# Fitting a minibinder to a strand edge and a helix face

A binder for this site on a bacterial isochorismatase-like domain-containing protein had to satisfy two kinds of chemistry. An exposed strand offered backbone hydrogen bonds, which demand precise geometry, while the neighbouring helix mixed nonpolar side chains with a tyrosine and positively charged lysines. All structures and effects on binding described here were computed, not measured.

Target sequence: MQNKSLVVIDIQNDITKNYKEIIDNVNRAIDWAVENEIHVVYIRHYNLSDGTRTFKPNTRGSELVPDMKLVSTNIFEKSKGNALTSEDFADFIRKNNISEFYIAGADAIACVKSTVYNMCKNNYKVTVI

Starting binder, 80 residues: ETFFKATFEYKSGGKSRSLDVVVTEEGTVFLTVRPDPSSSYETLEEAVEELKKALKKSSGKLSPALRFALDIVKAFMEEE

Folding the sequences together gives this model.
Amino acid sequence: MQNKSLVVIDIQNDITKNYKEIIDNVNRAIDWAVENEIHVVYIRHYNLSDGTRTFKPNTRGSELVPDMKLVSTNIFEKSKGNALTSEDFADFIRKNNISEFYIAGADAIACVKSTVYNMCKNNYKVTVI
Amino acid sequence: ETFFKATFEYKSGGKSRSLDVVVTEEGTVFLTVRPDPSSSYETLEEAVEELKKALKKSSGKLSPALRFALDIVKAFMEEE
């Protein structure tokens, strides 16, 4: 495995329902990562606020979309926009000496922007697909 | 292949650093922070203007990619 990770951000039923093009693009990125011995990581977002109806824990909306390829068990959860706030993801990065990220995500624009910005500030090389 | 490429200098924690921004014709965005300052003489403000110009010329996959890159550059400006 290379010290690189594809990070699939928030491809859950509440964000990307029925976006065939997005799922197809994510599945191609996953295939590419596997072919190149790049780690594949899945970030699941949970909204913990009372006032939201999306991404609630233990709901169908918070589940990963069924048409997405699951090629690893690296599924880490976050409740903030920046995925680096997930302690399990941070532990994965440290254990595997990850220095470079490839980001695949859809219309979770705020989460993707926050994550990419913070990865860049922490001196990771970032490619957004 | 490369539609937009710029390197610009910014300060973080009192240190000068460089941010490389590349957007390909396919809409892939590459972002790299380097510890050494750039000799490009571009400021963050200049990078924003170049990205806005590129965005006006863009279509298809390029428009969302350039808008994303623009938003990242603006975030670096606000943190400076």
């Amino acid at each position: 495995m290379q010290n690189k990770s594809l990070v699939v951000i928030d491809i859950q039923n509440d964000i990307t329902k029925n976006y065939k093009e997005i799922i197809d693009n994510v599945n191609r990125a996953i295939d590419w990562a596997v072919e190149n011995e790049i780690h594949v990581v899945y970030i699941r977002h949970y909204n913990l606020s009372d006032g939201t109806r999306t991404f609630k824990p233990n709901t169908r909306g918070s589940e990963l979309v069924p048409d997405m390829k699951l090629v690893s068990t690296n599924i880490f959860e976050k409740s903030k926009g920046n995925a680096l706030t997930s302690e399990d993801f941070a532990d994965f990065i440290r254990k595997n000496n990850i220095s470079e990220f490839y980001i695949a995500g859809a219309d979770a624009i705020a989460c993707v922007k926050s994550t990419v910005y913070n990865m860049c500030k922490n001196n990771y090389k970032v490619t957004v697909i | 292949e490369t539609f937009f490429k710029a390197t610009f200098e910014y300060k973080s924690g009192g240190k000068s650093r460089s941010l490389d921004v590349v957007v390909t014709e396919e809409g892939t965005v590459f972002l790299t922070v380097r510890p050494d300052p750039s000799s490009s003489y571009e400021t963050l403000e200049e990078a924003v203007e170049e990205l806005k110009k590129a965005l006006k010329k863009s279509s298809g996959k390029l428009s969302p990619a350039l808008r994303f890159a623009l938003d990242i550059v603006k975030a670096f400006m606000e943190e400076e």

In the starting model, V29 and L31 of the binder's strand 3 paired through their backbones with target V128 and V126. The binder's helix 2 laid F68, I72, A75 and F76 against the target helix, while its D71 and E79 formed salt bridges with target K113 and K121. Each mutant was made from the running best, initially this design, and compared with it.

## 1. L31→W + T32→W

If L31→W + T32→W were made, binding would probably be severely compromised. On strand 3, L31 had rested against target C120 and paired with V126, while T32 had only grazed target K125. The mutant could not be placed reliably on the target. Adjacent tryptophans may have been too bulky for strand pairing, though neither could be blamed individually.

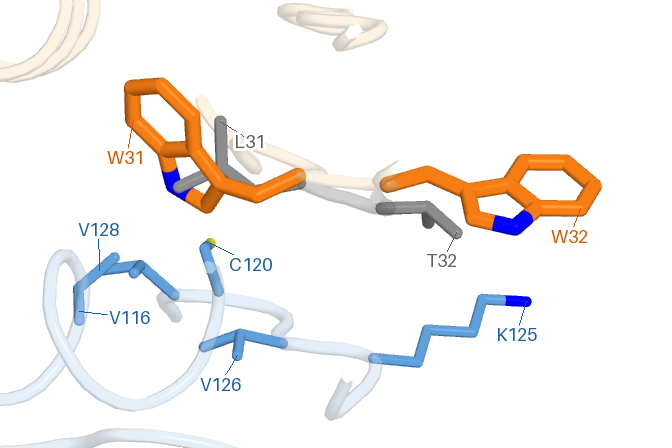
L31→W + T32→W near target C120, K125 and V126, with old side chains gray, new ones orange and target residues blue. These views use one predicted model apiece and draw its polar contacts as dashes; the description keeps to bonds found in a majority of the models.

## 2. T28→R + F30→A

As a variant of the starting design, T28→R + F30→A was predicted to be a stronger binder, and it became the running best. Like threonine, R28 on strand 3 brushed target T127 and V128, but it also reached I129. A30 gave up the phenylalanine's packing on target T127, and binder R17 lost its hydrogen bond to target N123. These contacts did not explain the gain.

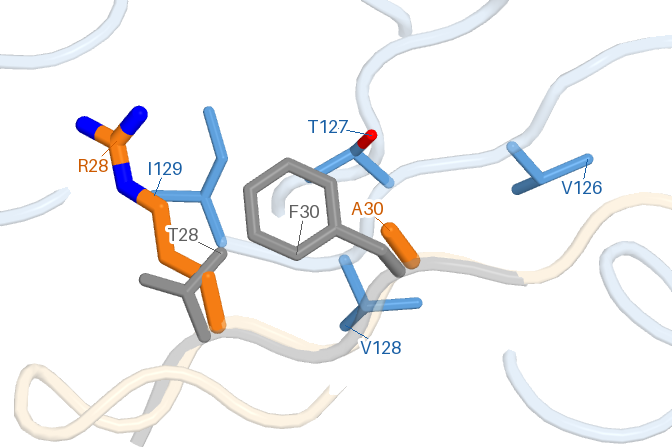
T28→R + F30→A beside target V126, T127, V128 and I129.

## 3. L31→I

For the L31→I mutant, the predicted affinity declined. Isoleucine preserved both the packing against target C120 and the backbone hydrogen bond to V126, so no lost contact accounted for the result. Its side chain branches closer to the backbone than leucine's, a shape that perhaps fitted less comfortably.

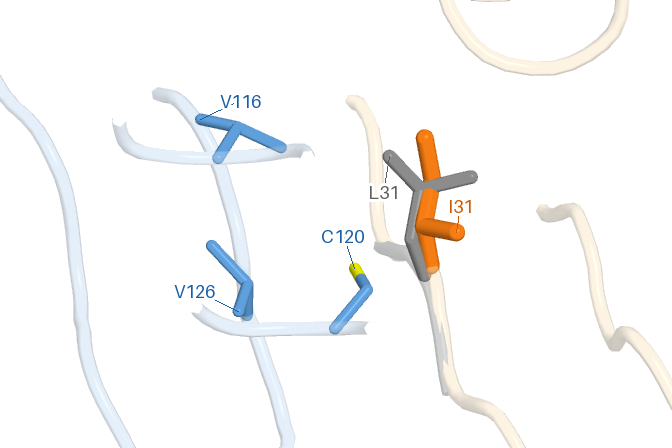
L31→I with target V116, C120 and V126.

## 4. I72→M

With I72→M, binding was expected to improve, and the substitution was carried forward. In the running best, I72 on helix 2 had packed against target K113 and V116; methionine reached Y117 as well, plausibly because it is longer and more flexible. Elsewhere, binder R28 settled onto target T127 and I129, and A30 onto T127, although binder L31 lost its packing on target C120.

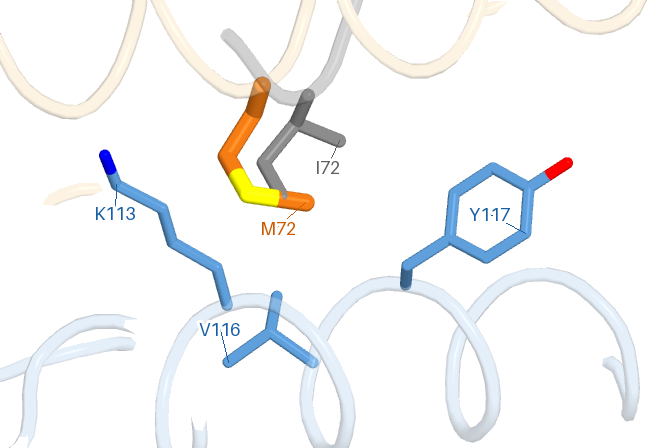
I72→M with target K113, V116 and Y117.

## 5. V29→S

As a variant of the running best, V29→S was modelled as a roughly equal binder and was not retained. Serine made the same backbone hydrogen bond to target V128 as valine had. This strand position therefore seemed to contribute mainly through its main chain.

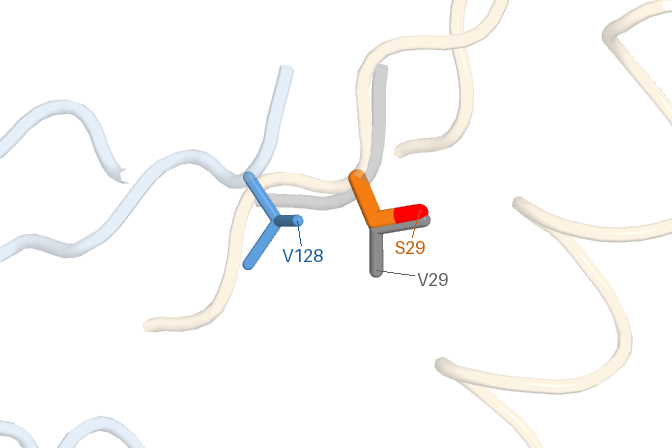
V29→S opposite target V128.

## 6. V29→P + L31→H

For V29→P + L31→H, the computed affinity fell sharply. Both original residues had paired with the target strand, at V128 and V126, and the mutant had no dependable bound arrangement. Proline lacks the amide hydrogen used in strand pairing, and histidine would bring a polar ring near a largely nonpolar patch. Either or both could have been responsible.

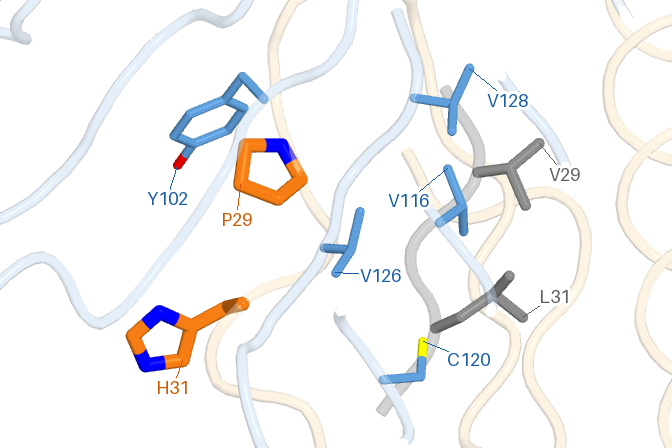
V29→P + L31→H laid onto the earlier design's pose, with target V116, C120, V126 and V128.

## 7. A30→P

If A30→P were made, binding would probably be compromised. Proline still lay against target T127, and binder R28 gained contact with the target's W32, but binder F76 came away from target C120. The rigid ring may have distorted strand 3 between its paired residues, shifting the helix as well.

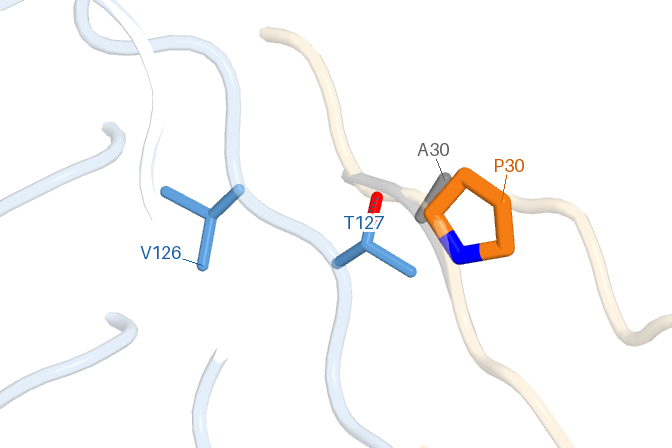
A30→P beside target V126 and T127.

## 8. F76→L + E79→R

The mutant F76→L + E79→R was a far weaker binder in the prediction, and it sat differently on the target. On helix 2, F76 had covered target Y117 and C120, whereas leucine found no lasting contact. E79 had hydrogen-bonded to target Y117 and formed a salt bridge with K121; arginine merely leaned on Y117. Lost aromatic surface and repulsion from the lysine were both plausible causes.

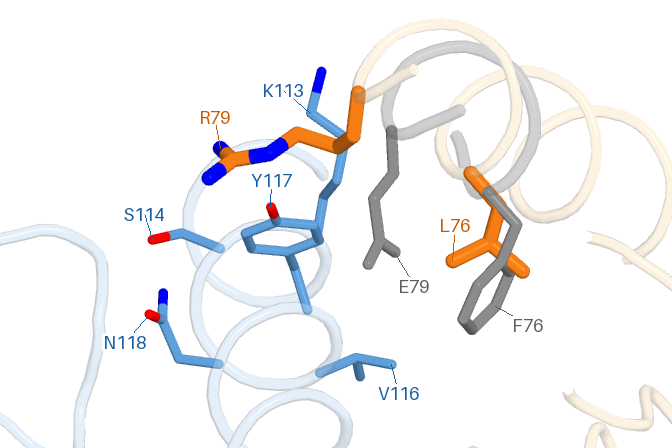
F76→L + E79→R with the old binder laid onto the new pose, near target K113, V116 and Y117.

## 9. R28→H

For R28→H, the predicted affinity held about steady, and arginine stayed. Histidine kept the packing against target I129 but not that against T127. Reaching I129 may have been enough at this strand position, with no evident need for arginine's charge.

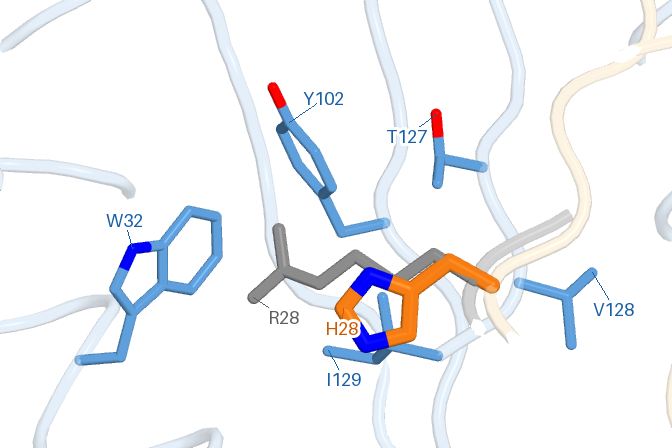
R28→H with the target's W32, T127 and I129.

## 10. E79→M

Introducing E79→M was expected to weaken binding. Methionine rested on target Y117, but the glutamate's hydrogen bond to that tyrosine and its salt bridge with K121 disappeared. Binder A30 also lost its packing on target T127. Nonpolar contact apparently could not replace a carboxylate at this end of helix 2.

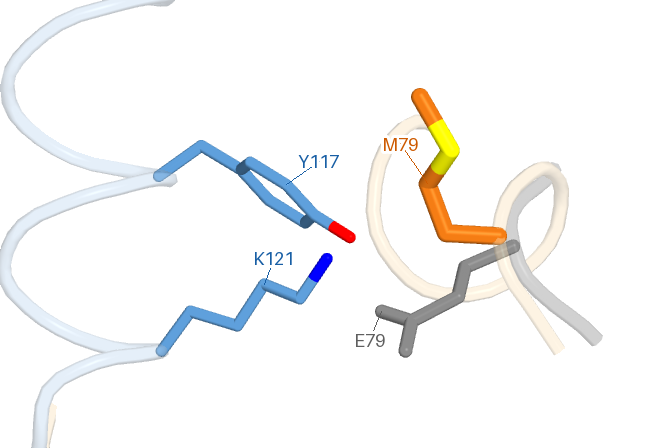
E79→M with target Y117 and K121.

## 11. A6→R + L31→T

As a variant of the running best, A6→R + L31→T was computed to be a weaker binder. Position 6, on strand 1, made no consistent target contact before or after. T31 kept the backbone bond to target V126, and binder Y10 gained a hydrogen bond to target K121, so the contacts left the decline unexplained. Threonine shares isoleucine's early branching, which suggested a similar misfit, but an effect of R6 could not be excluded.

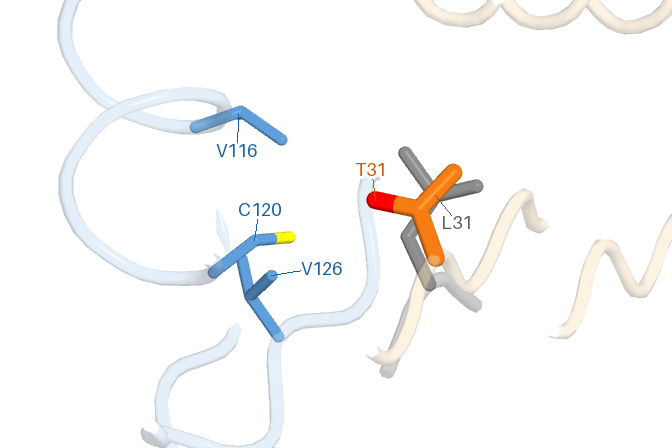
L31→T with target V116, C120 and V126.

## 12. L31→F + F76→L

For L31→F + F76→L, the modelled affinity dropped steeply. F31 kept its strand pairing and added packing on target V116 and C120, while L76 held target Y117 but exchanged C120 for K121. Binder R28 lost its hold on target T127 and I129. Moving the aromatic ring from helix to strand may have unsettled the fit, despite the new contacts.

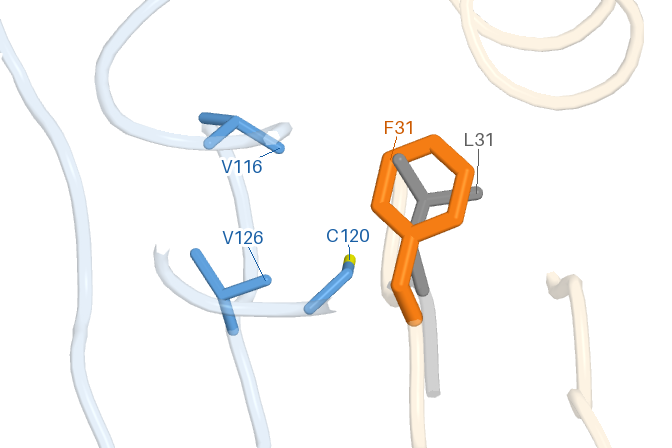
L31→F with target V116, C120 and V126.

## 13. E79→W

If E79→W were made, binding would probably suffer. Tryptophan packed against target S114 and Y117, with a backbone hydrogen bond to Y117, but the salt bridge to K121 was gone, as was binder A30's packing on target T127. As with methionine, added nonpolar surface seemed a poor exchange for negative charge.

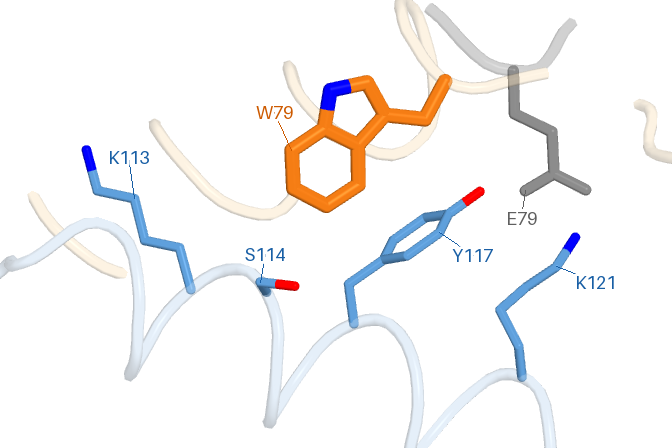
E79→W with target S114, Y117 and K121.

## 14. A75→M + E79→D

The mutant A75→M + E79→D was predicted to bind more strongly and became the running best. On helix 2, A75 had touched only target Y117, whereas methionine extended to K113, whose long hydrocarbon stem offers nonpolar surface. The shorter acid, D79, kept the hydrogen bond to target Y117 and the salt bridge with K121, and it also packed on Y117. Binder Y10 gained a hydrogen bond to K121. Wider packing with the charge preserved probably helped, although the substitutions were not tested separately.

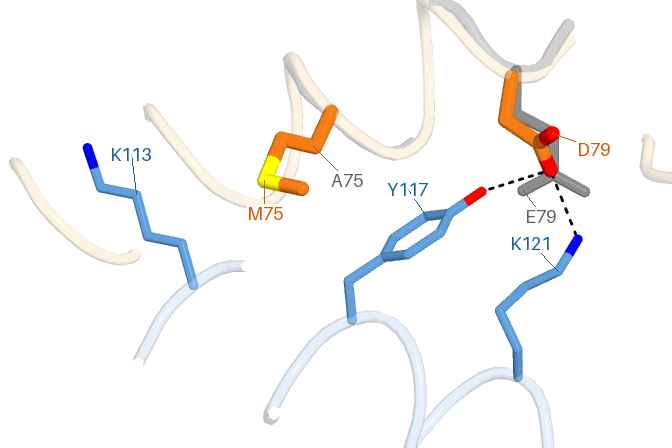
A75→M + E79→D with target K113, Y117 and K121.

## 15. D71→R + F76→L

For D71→R + F76→L, the predicted affinity declined greatly. R71 still touched target K113, but like charges now replaced the salt bridge, and L76 kept target Y117 and K121 while losing C120. Binder R17 and L31 regained contacts, whereas Y10, V33 and M75 lost some. Every mutant containing F76→L had fared much worse, which implicated the loss of phenylalanine without isolating it.

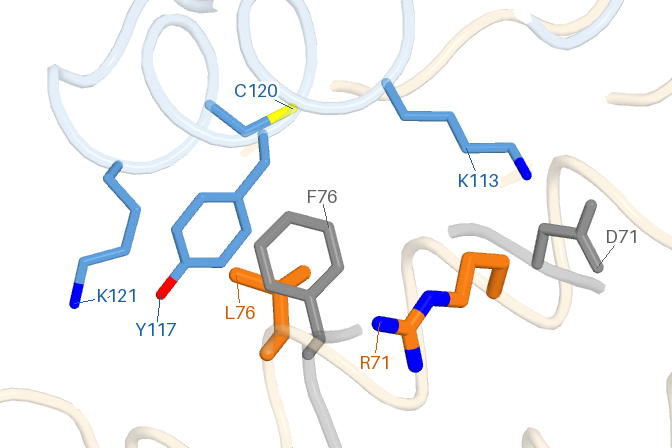
D71→R + F76→L with target K113, Y117, C120 and K121.

## 16. R28→T + M75→A

With R28→T + M75→A, which restored two starting residues, binding was expected to weaken. Threonine only skimmed target T127 and I129, where arginine had packed, and alanine kept target Y117 but fell short of K113. The hydrogen bonds from binder Y10 and V33 to target K121 and N123 also vanished. Side-chain reach seemed to matter at one or both positions.

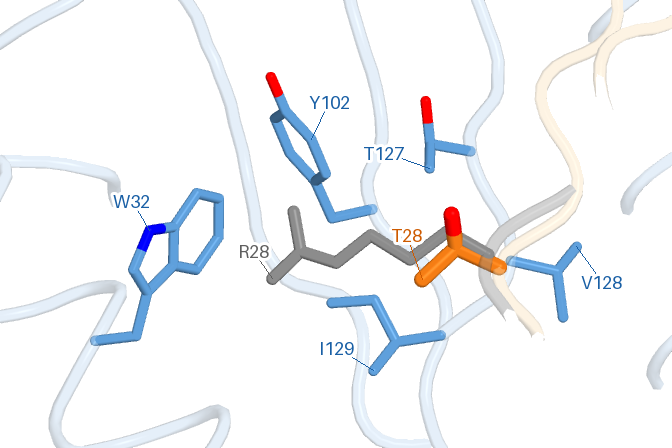
R28→T with target T127, V128 and I129.

## 17. D71→E + M75→L

As a variant of the running best, D71→E + M75→L was computed to be about equally effective and was not adopted. E71 preserved the salt bridge with target K113, though neither it nor binder F68 now packed against that lysine. Leucine spanned target K113 and Y117 as methionine had. Conserving an acid and a sizeable nonpolar side chain appeared sufficient.

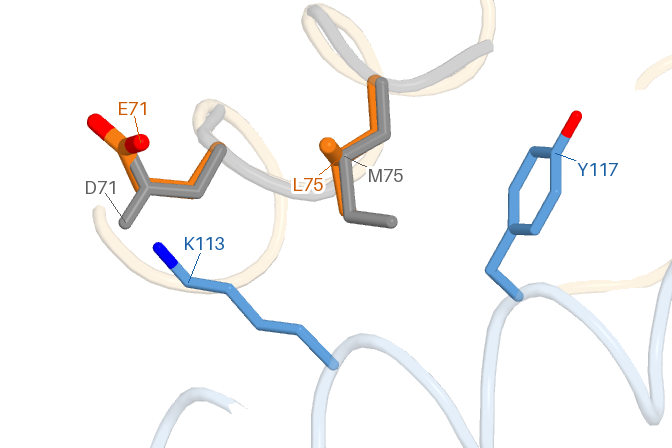
D71→E + M75→L with target K113 and Y117.

## The final design and what the target wants

The best design overall came from mutant 14 and carried T28→R + F30→A + I72→M + A75→M + E79→D. It was predicted to bind far better than the starting design, with a confidently modelled interface.

Final sequence: ETFFKATFEYKSGGKSRSLDVVVTEEGRVALTVRPDPSSSYETLEEAVEELKKALKKSSGKLSPALRFALDMVKMFMEDE

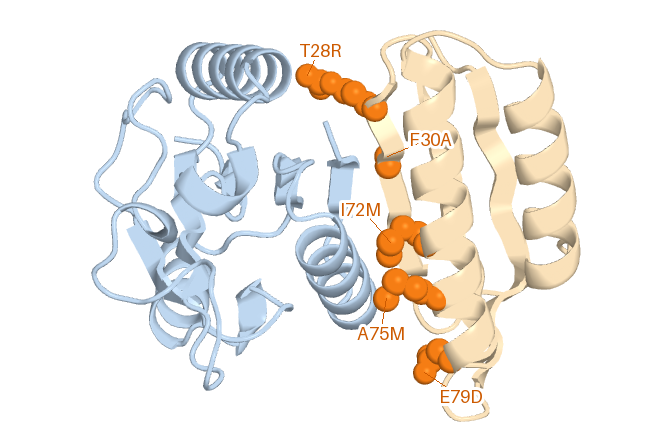
The final complex, with the target pale blue, the binder pale orange and side chains that differ from the start as orange spheres.

On the binder's strand 3, the predictions favored backbone pairing from positions 29 and 31 to target V128 and V126. Position 29 accepted valine or serine, but every mutant that replaced L31 fared worse, even with isoleucine alone. Arginine or histidine at 28 packed on target I129, and alanine sufficed at 30. Mutants with proline or adjacent tryptophans in this strand were disfavored.

On helix 2, the predictions favored a nonpolar face flanked by acids. Binder F68, which was never varied, joined methionine at 72, methionine or leucine at 75 and phenylalanine at 76 in covering the target helix from I109 to K121. Aspartate or glutamate at 71 and 79 paired with target K113 and K121. The changes to avoid were nonpolar replacements at 79 and, on the evidence of combined substitutions only, leucine at 76 or arginine in place of either acid.